# A minibinder interface on a Microthrix Aha1 family protein

## The starting design

The starting design is a helical minibinder of 68 residues that lies across strands, loops and helices of its target, an Activator of Hsp90 ATPase 1 family protein from Microthrix.

Target sequence: MITRAQLEEGNLVLRRTYAAGMDDVWAAITQSDRLARWYGTWTGDPESGSVMVTMNAEAEEVAPARYDITECDVPRRLSLTFGEADVRWRLDIELNGSDGATTLTFVQQDIDPDLATDMGAGWGWYLDRLGAGIDGTTPPTLDDFESTYLGA

Starting binder: SKMEEILEAIEKYPPKDSNFYNFVERYYEEKGLEKVAEMLKAYLNHFQGFGSKELRKRLRELVEEIMQ

The two are predicted to dock like this:
Amino acid sequence: MITRAQLEEGNLVLRRTYAAGMDDVWAAITQSDRLARWYGTWTGDPESGSVMVTMNAEAEEVAPARYDITECDVPRRLSLTFGEADVRWRLDIELNGSDGATTLTFVQQDIDPDLATDMGAGWGWYLDRLGAGIDGTTPPTLDDFESTYLGA
Amino acid sequence: SKMEEILEAIEKYPPKDSNFYNFVERYYEEKGLEKVAEMLKAYLNHFQGFGSKELRKRLRELVEEIMQ
Repeated sequence: MITRAQLEEGNLVLRRTYAAGMDDVWAAITQSDRLARWYGTWTGDPESGSVMVTMNAEAEEVAPARYDITECDVPRRLSLTFGEADVRWRLDIELNGSDGATTLTFVQQDIDPDLATDMGAGWGWYLDRLGAGIDGTTPPTLDDFESTYLGA
Repeated sequence: SKMEEILEAIEKYPPKDSNFYNFVERYYEEKGLEKVAEMLKAYLNHFQGFGSKELRKRLRELVEEIMQ
């Protein structure tokens, strides 16, 4: 079931529930070899305040980018910012665990409403890829993104 | 014009529920062609949460032409 993004007070909000504990979902997001299953890899020292992230699921090769870590409350909350020129992505991830399941709330701050559908499709696709990595199932492909997530 | 080519590319690959055309058109009205190219480059370099691979390929070509 594809849960769609919502606009809440000018923010893009997506929610997903994974059949795993908070520490496992946190590891899937924060360990480079786990992140590689659904988003990309990272290098560097997180305690310095930033890491270099190389996305690996895009249609074309993506250069490494600096992600600044603006909040990290293990295993509950991660806030990140990255971008270039006048474009900045300000992201918050919060985990809440219950009964062997974890709900992830993903927030992109201050989104232009005209971008909500497109950015929601993109982040929704990535969050479903995270779920597949946790479950050990086949993640949605780029063809799935175009046929199921974009304007479907 | 280059801006017309950008908007034509977006229209050729229309997402059914997307307002991306409106966002780009308004961005152009507010900031001009050079800033549109920089914004599109940022999306193409960092996150491809919009458009098909055909749209992104066409936009990358147009951005490179503008920024030469």

The binder's helix 2 rests Phe20 and Phe23 on target Leu115, while helix 3 crosses target Val87 and Trp89. From the following loop, Phe47 reaches a hydrophobic pocket that includes target Trp89, Met119 and Trp123. Basic side chains meet the acidic rim.

Nothing here has been assayed, and all structures and binding effects are model predictions. Each step mutates the template, the best binder up to that point.

## The central loop and its flanking helices

Step 1 changes serine 18 to proline, histidine 46 to tyrosine and glycine 51 to phenylalanine, with essentially no predicted effect on binding. Pro18 gives up a hydrogen bond to target Asp118. Tyr46 loses one to target Glu84 but extends its packing to target Ala65, and Phe51 finds no lasting partner. Gains and losses may cancel.

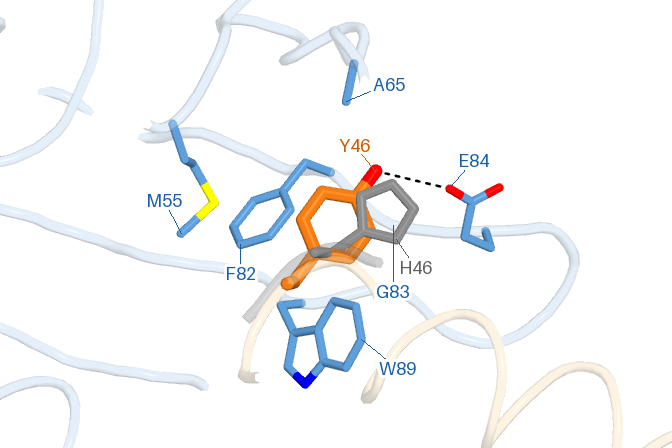
Histidine 46 to tyrosine near target Ala65, Phe82, Glu84 and Trp89, with the old side chain gray, the new one orange and target residues blue. Here and below, any dashes link polar atoms that lie close in one sampled model; the text counts only contacts that most of the models share.

In step 2, the complex bearing arginine 60 to valine is likely no different in strength from the template's. The helix 4 salt bridge to target Glu60 disappears, while binder Gln48 gains a hydrogen bond to that glutamate's backbone. The bridge seems dispensable, perhaps because water competes for such charges.

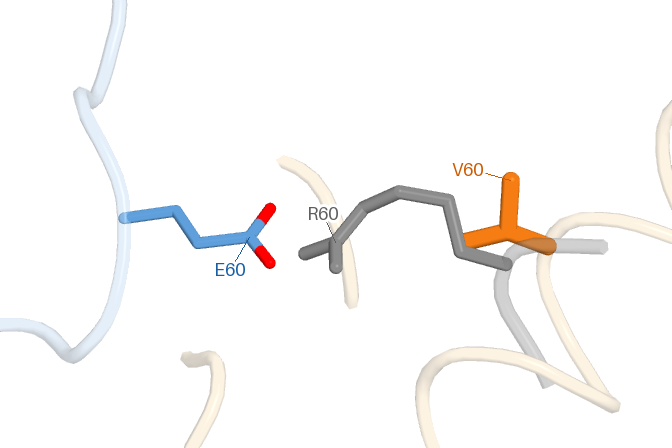
Arginine 60 to valine, with target Glu60.

For step 3, phenylalanine 23 to leucine, the predicted verdict is detrimental. Leucine touches the same target residues, Asp112 and Leu115, so the contacts alone do not explain the loss. A broad, flat ring may cover this patch better.

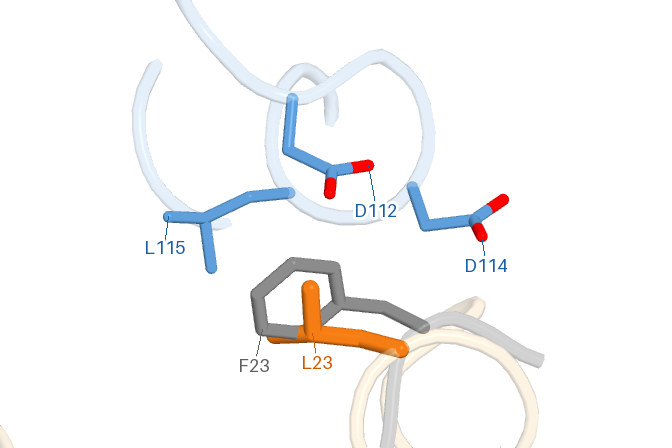
Phenylalanine 23 to leucine, with target Asp112, Asp114 and Leu115.

Step 4, glycine 49 to histidine, is predicted to improve binding, and the variant becomes the template. Glycine only grazes the target from this loop. Histidine hydrogen-bonds to target Glu58 through both backbone and side chain, and packs against it and target Gly122, Trp125 and Phe145. An imidazole is both aromatic and polar, which plausibly suits a vacant site lined by rings and a carboxylate.

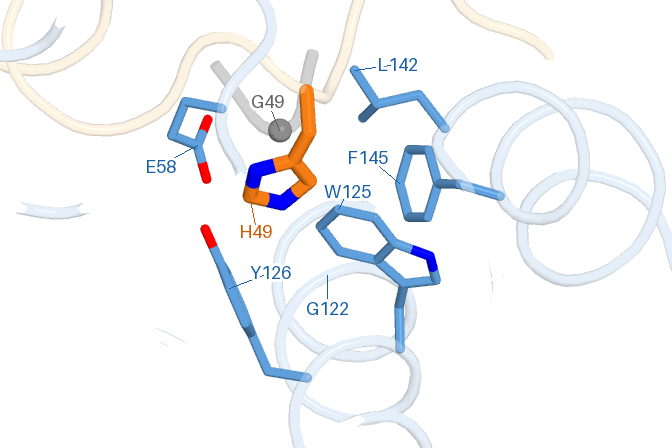
Glycine 49 to histidine, with the old binder laid onto the new pose near target Glu58, Gly122, Trp125 and Phe145.

## The margins of the interface

With lysine 35 to glycine in step 5, the complex is likely looser than the template's. Helix 3 loses its salt bridge to target Asp86. Glycine also tends to destabilize helices, so both charge and helical structure could contribute.

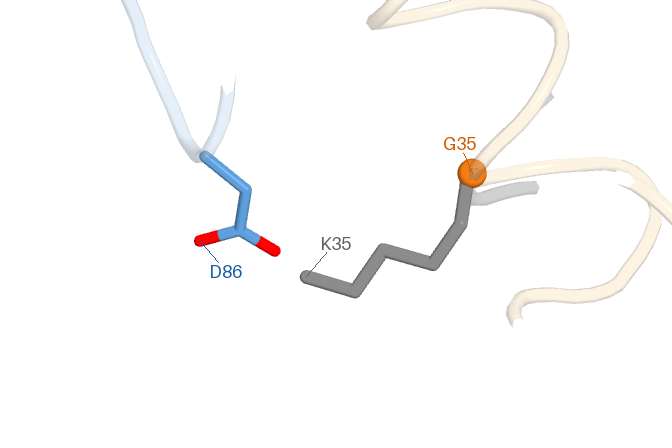
Lysine 35 to glycine, with target Asp86.

Step 6 combines asparagine 19 to glutamate, asparagine 45 to leucine and phenylalanine 50 to isoleucine, and the computed verdict is unfavorable. Glu19 still packs on target Asp114 but now brings a like charge to it. Leu45 cannot keep the hydrogen bond to target Glu84, and Ile50, like its predecessor, makes only glancing contact. Either polar mismatch could be costly, though neither is isolated.

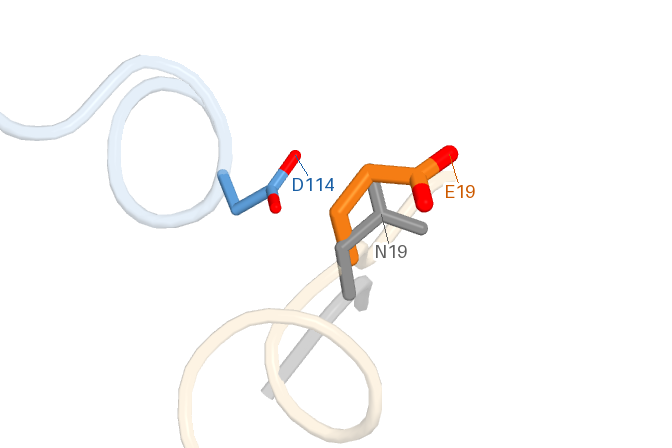
Asparagine 19 to glutamate, with target Asp114.

Step 7 introduces glycine 51 to phenylalanine alone, which does essentially nothing to predicted binding. Glycine has no stable contact here, and the ring merely brushes target Glu146. Unlike the histidine two positions earlier, it apparently finds no surface to settle against.

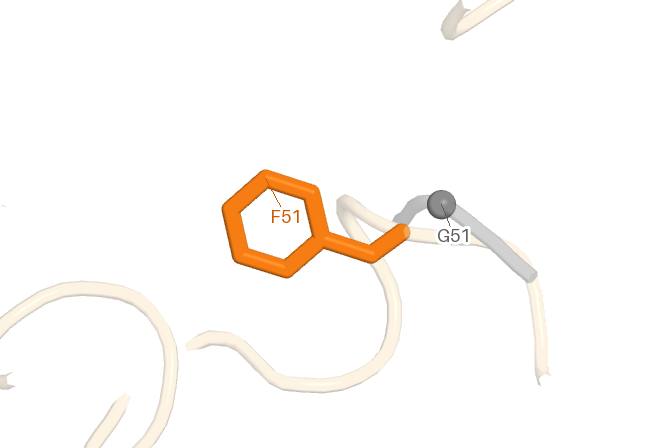
Glycine 51 to phenylalanine, with no target residue close enough to be drawn.

## The loop at the hydrophobic pocket

In step 8, the complex bearing phenylalanine 47 to methionine is likely as tight as the template's. Methionine retains target Met55, Phe82, Trp89 and Trp123, and although it loses target Met119, binder Tyr43 picks up that contact. A flexible nonpolar chain seems an adequate filling for the pocket.

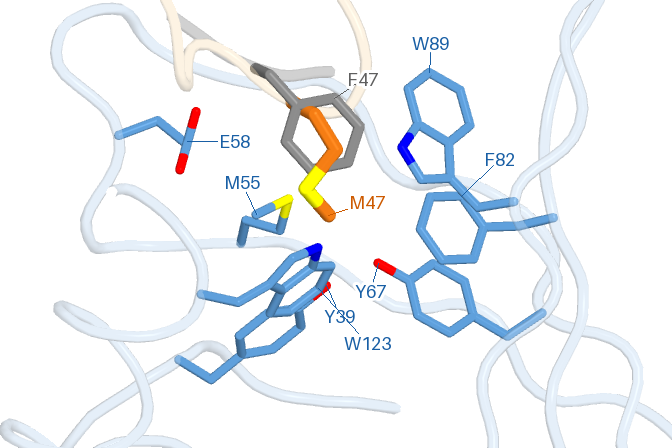
Phenylalanine 47 to methionine, among target Met55, Phe82, Trp89 and Trp123.

Step 9, glutamine 48 to alanine, is inconsequential in the model. The side-chain hydrogen bond to the backbone of target Glu60 goes, but the binder's backbone still bonds to target Glu58 and now pairs with that of target Ala59. The main chain appears to do the useful work here.

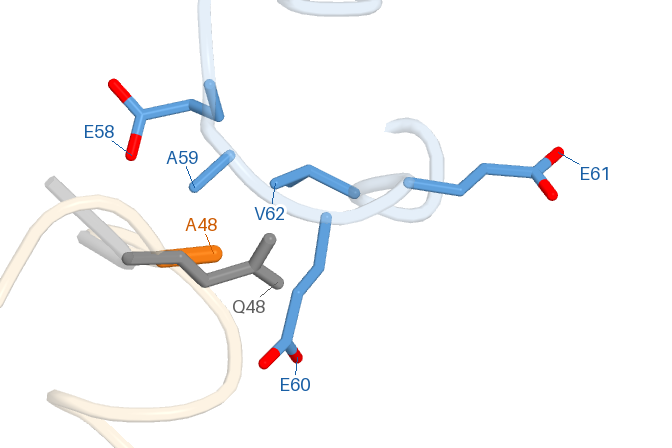
Glutamine 48 to alanine, beside the target loop from Glu58 to Val62.

Step 10, phenylalanine 47 to leucine, leaves predicted binding essentially unchanged. Leucine keeps the same pocket contacts as methionine, and binder Tyr43 again takes over target Met119, while binder His49 loses its hydrogen bonds to target Glu58. Together, the two replacements suggest that the pocket needs hydrophobic bulk but not aromaticity.

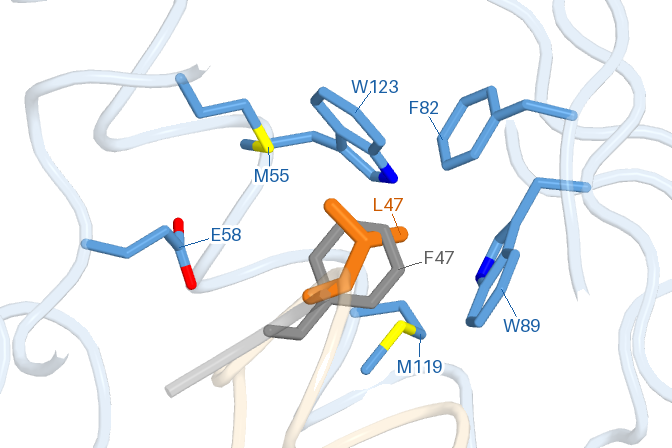
Phenylalanine 47 to leucine, among target Met55, Phe82, Trp89, Met119 and Trp123.

## Helix 3 and the acidic loops

With glutamate 38 to glycine in step 11, the complex is likely no tighter or looser. The mutation removes a negative charge near target Asp86 and leaves no contact in its place. The repulsion may be weak, or its relief may be offset by putting glycine in a helix.

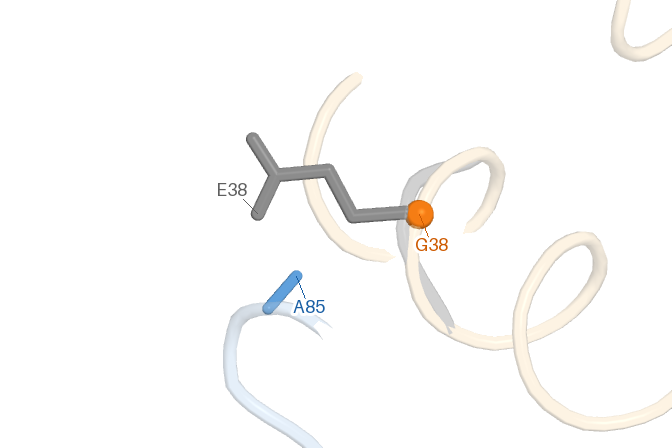
Glutamate 38 to glycine, with target Ala85.

Step 12 joins aspartate 17 to valine, glutamine 48 to serine and arginine 60 to phenylalanine, with a detrimental predicted result. Val17 turns light contacts with target Thr117 and Leu150 into packing, Ser48 hydrogen-bonds along target Glu58 to Glu60, and Phe60 forfeits the salt bridge to target Glu60. That bridge was dispensable in step 2, and the contacts identify no clear cause.

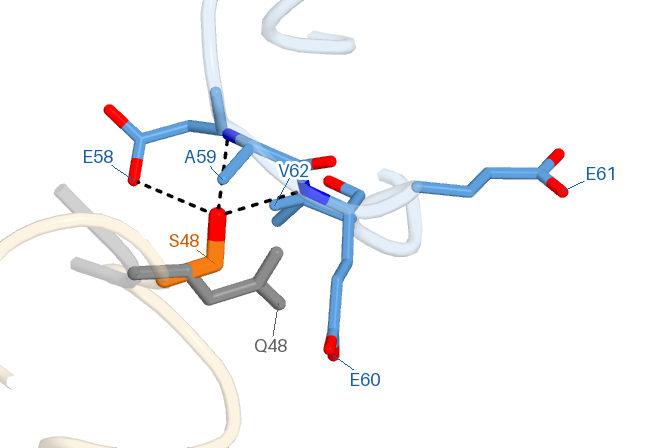
Glutamine 48 to serine, beside the target loop from Glu58 to Val62.

Step 13, tyrosine 43 to threonine, reduces predicted binding. Tyrosine packs against target Trp89 and Leu115 and hydrogen-bonds to the tryptophan, which threonine hardly reaches. Because that hydrogen bond vanishes without penalty in steps 8 and 10, lost packing is the likelier explanation.

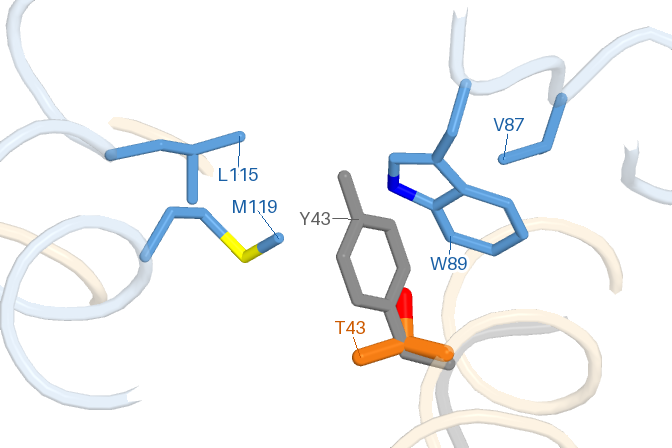
Tyrosine 43 to threonine, with target Val87, Trp89, Leu115 and Met119.

## Helix 2 and the loop before it

Step 14 changes lysine 16 to arginine, phenylalanine 23 to tyrosine and lysine 35 to phenylalanine, and the complex is likely far looser. Arg16 moves from target Gly151 toward target Glu146, and Tyr23 from target Asp112 to Asp114. Phe35 exchanges the salt bridge with target Asp86 for packing on target Val87. Binder Ser18 and Phe20 also lose their partners. The broken bridge echoes step 5, but the loss cannot be assigned to one mutation.

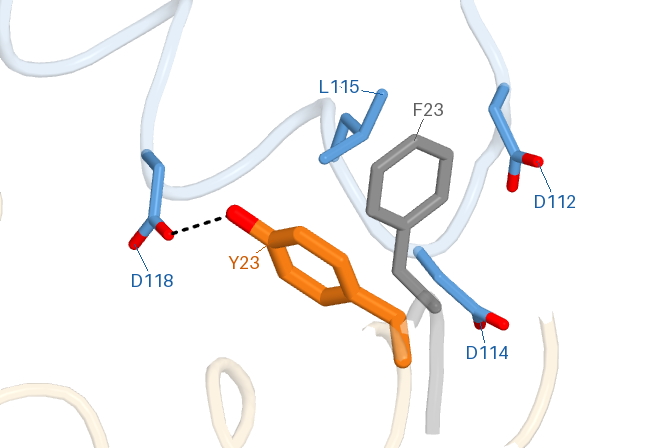
Phenylalanine 23 to tyrosine, with target Asp112, Asp114, Leu115 and Asp118.

For step 15, lysine 16 to leucine, the modelled verdict is unfavorable. Lysine packs on target Leu150 and Gly151, whereas leucine only skims target Asp118, and binder Ser18 loses its hydrogen bond to that aspartate. Lysine's reach or charge may help position this loop on an acidic surface.

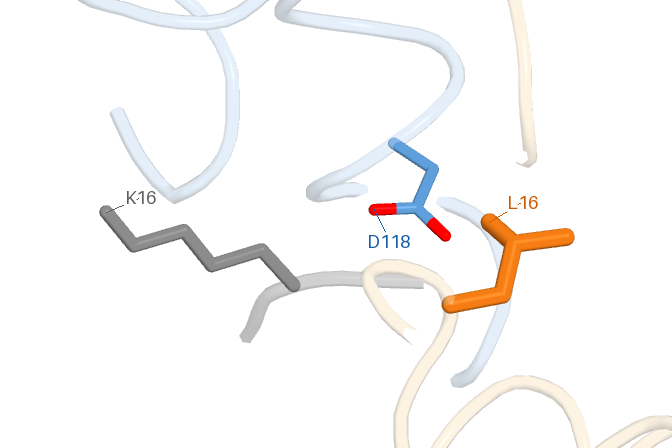
Lysine 16 to leucine, with the old binder laid onto the new pose near target Asp118.

Step 16 combines proline 14 to methionine, glycine 51 to phenylalanine and methionine 67 to leucine. Predicted binding improves, and all three pass into the template. Their direct contacts explain little: none of the old residues holds the target steadily, and of the new ones only Met14 grazes it, at Asp118. Nearby, binder Pro15 gains packing on target Leu150 and Phe50 on target Met119, suggesting an indirect effect on loop shape. Phe51 alone was neutral in step 7, so the gain probably involves at least one of the other mutations.

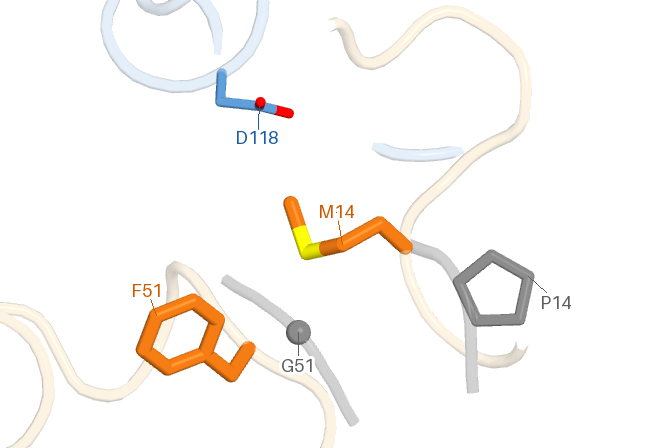
Proline 14 to methionine and glycine 51 to phenylalanine, with target Asp118.

In step 17, the complex bearing phenylalanine 20 to tyrosine is likely no different from the template's. Either ring packs on target Leu115, and the added hydroxyl appears to be tolerated without finding a partner.

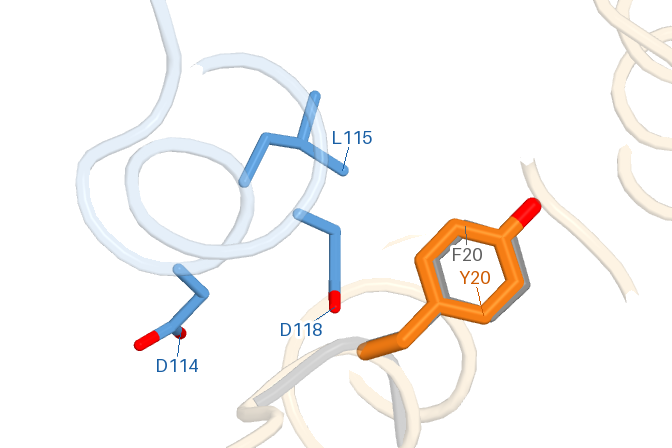
Phenylalanine 20 to tyrosine, with target Asp114, Leu115 and Asp118.

## Contacts along the target's helical face

Step 18, phenylalanine 50 to valine, is computed to be inconsequential. Packing on target Asp118 and Met119 gives way to faint contacts, while binder Tyr43 gains target Val87 and Met119. That compensation may be why a smaller side chain suffices.

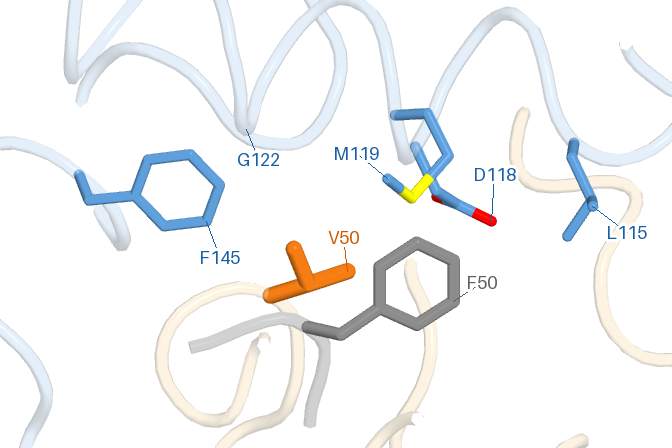
Phenylalanine 50 to valine, with target Asp118, Met119, Gly122 and Phe145.

Step 19 changes phenylalanine 23 to aspartate, tyrosine 27 to phenylalanine and alanine 42 to glutamate, and predicted binding falls sharply. The binder shifts on the target. Asp23 leaves target Asp112 and Leu115 to Phe27, previously a marginal contact, and sits against the like charge of target Asp118. Glu42 presses on target Val87 and Trp89, where alanine lay against target Glu84 and Val87. Carboxylates probably suit neither acidic nor nonpolar neighbors, though the mutations' effects cannot be separated.

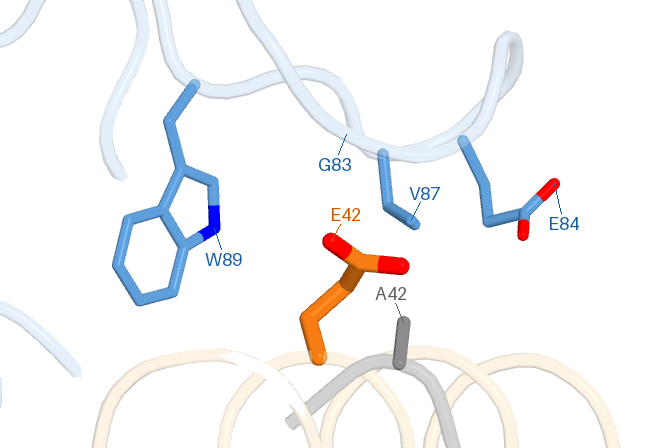
Alanine 42 to glutamate, with target Gly83, Glu84, Val87 and Trp89.

## The interface as a whole

The best design is the template from step 16, carrying proline 14 to methionine, glycine 49 to histidine, glycine 51 to phenylalanine and methionine 67 to leucine. Its interface is modelled with confidence, and it is predicted to bind far better than the starting design.

Final binder: SKMEEILEAIEKYMPKDSNFYNFVERYYEEKGLEKVAEMLKAYLNHFQHFFSKELRKRLRELVEEILQ

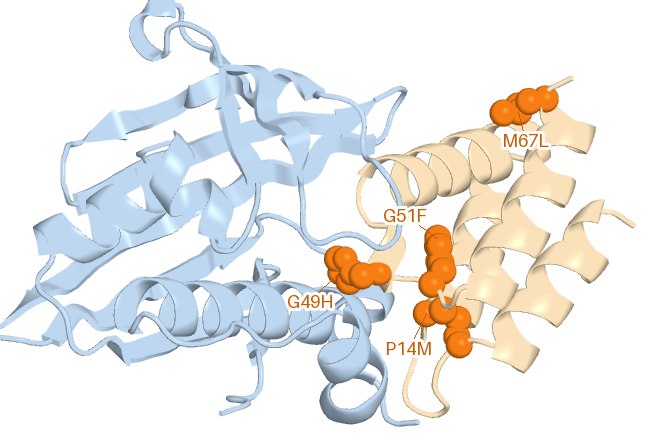
The final complex, with the target pale blue, the binder pale orange and side chains that differ from the start as orange spheres.

Against this target, the predictions favor a nonpolar center with a polar or basic border. Binder position 47 fills the pocket around target Trp89 and Trp123, where phenylalanine, methionine and leucine serve alike. Histidine at 49, the only single mutation with a predicted gain, links target Glu58 to target Trp125 and Phe145. Tyrosine's bulk is favored at 43, and rings on target Leu115: phenylalanine at 23 and either phenylalanine or tyrosine at 20. At the border, the model prefers lysine at 35, facing target Asp86, and lysine over leucine at 16. Positions 38, 48, 50 and 60 each accept a smaller side chain.

The predictions argue against shrinking the side chain at 23 or 43 and against breaking the salt bridge at 35. On the weaker evidence of combined mutations, they also disfavor new carboxylates at 19, 23 and 42, where the target presents acidic or hydrophobic surface.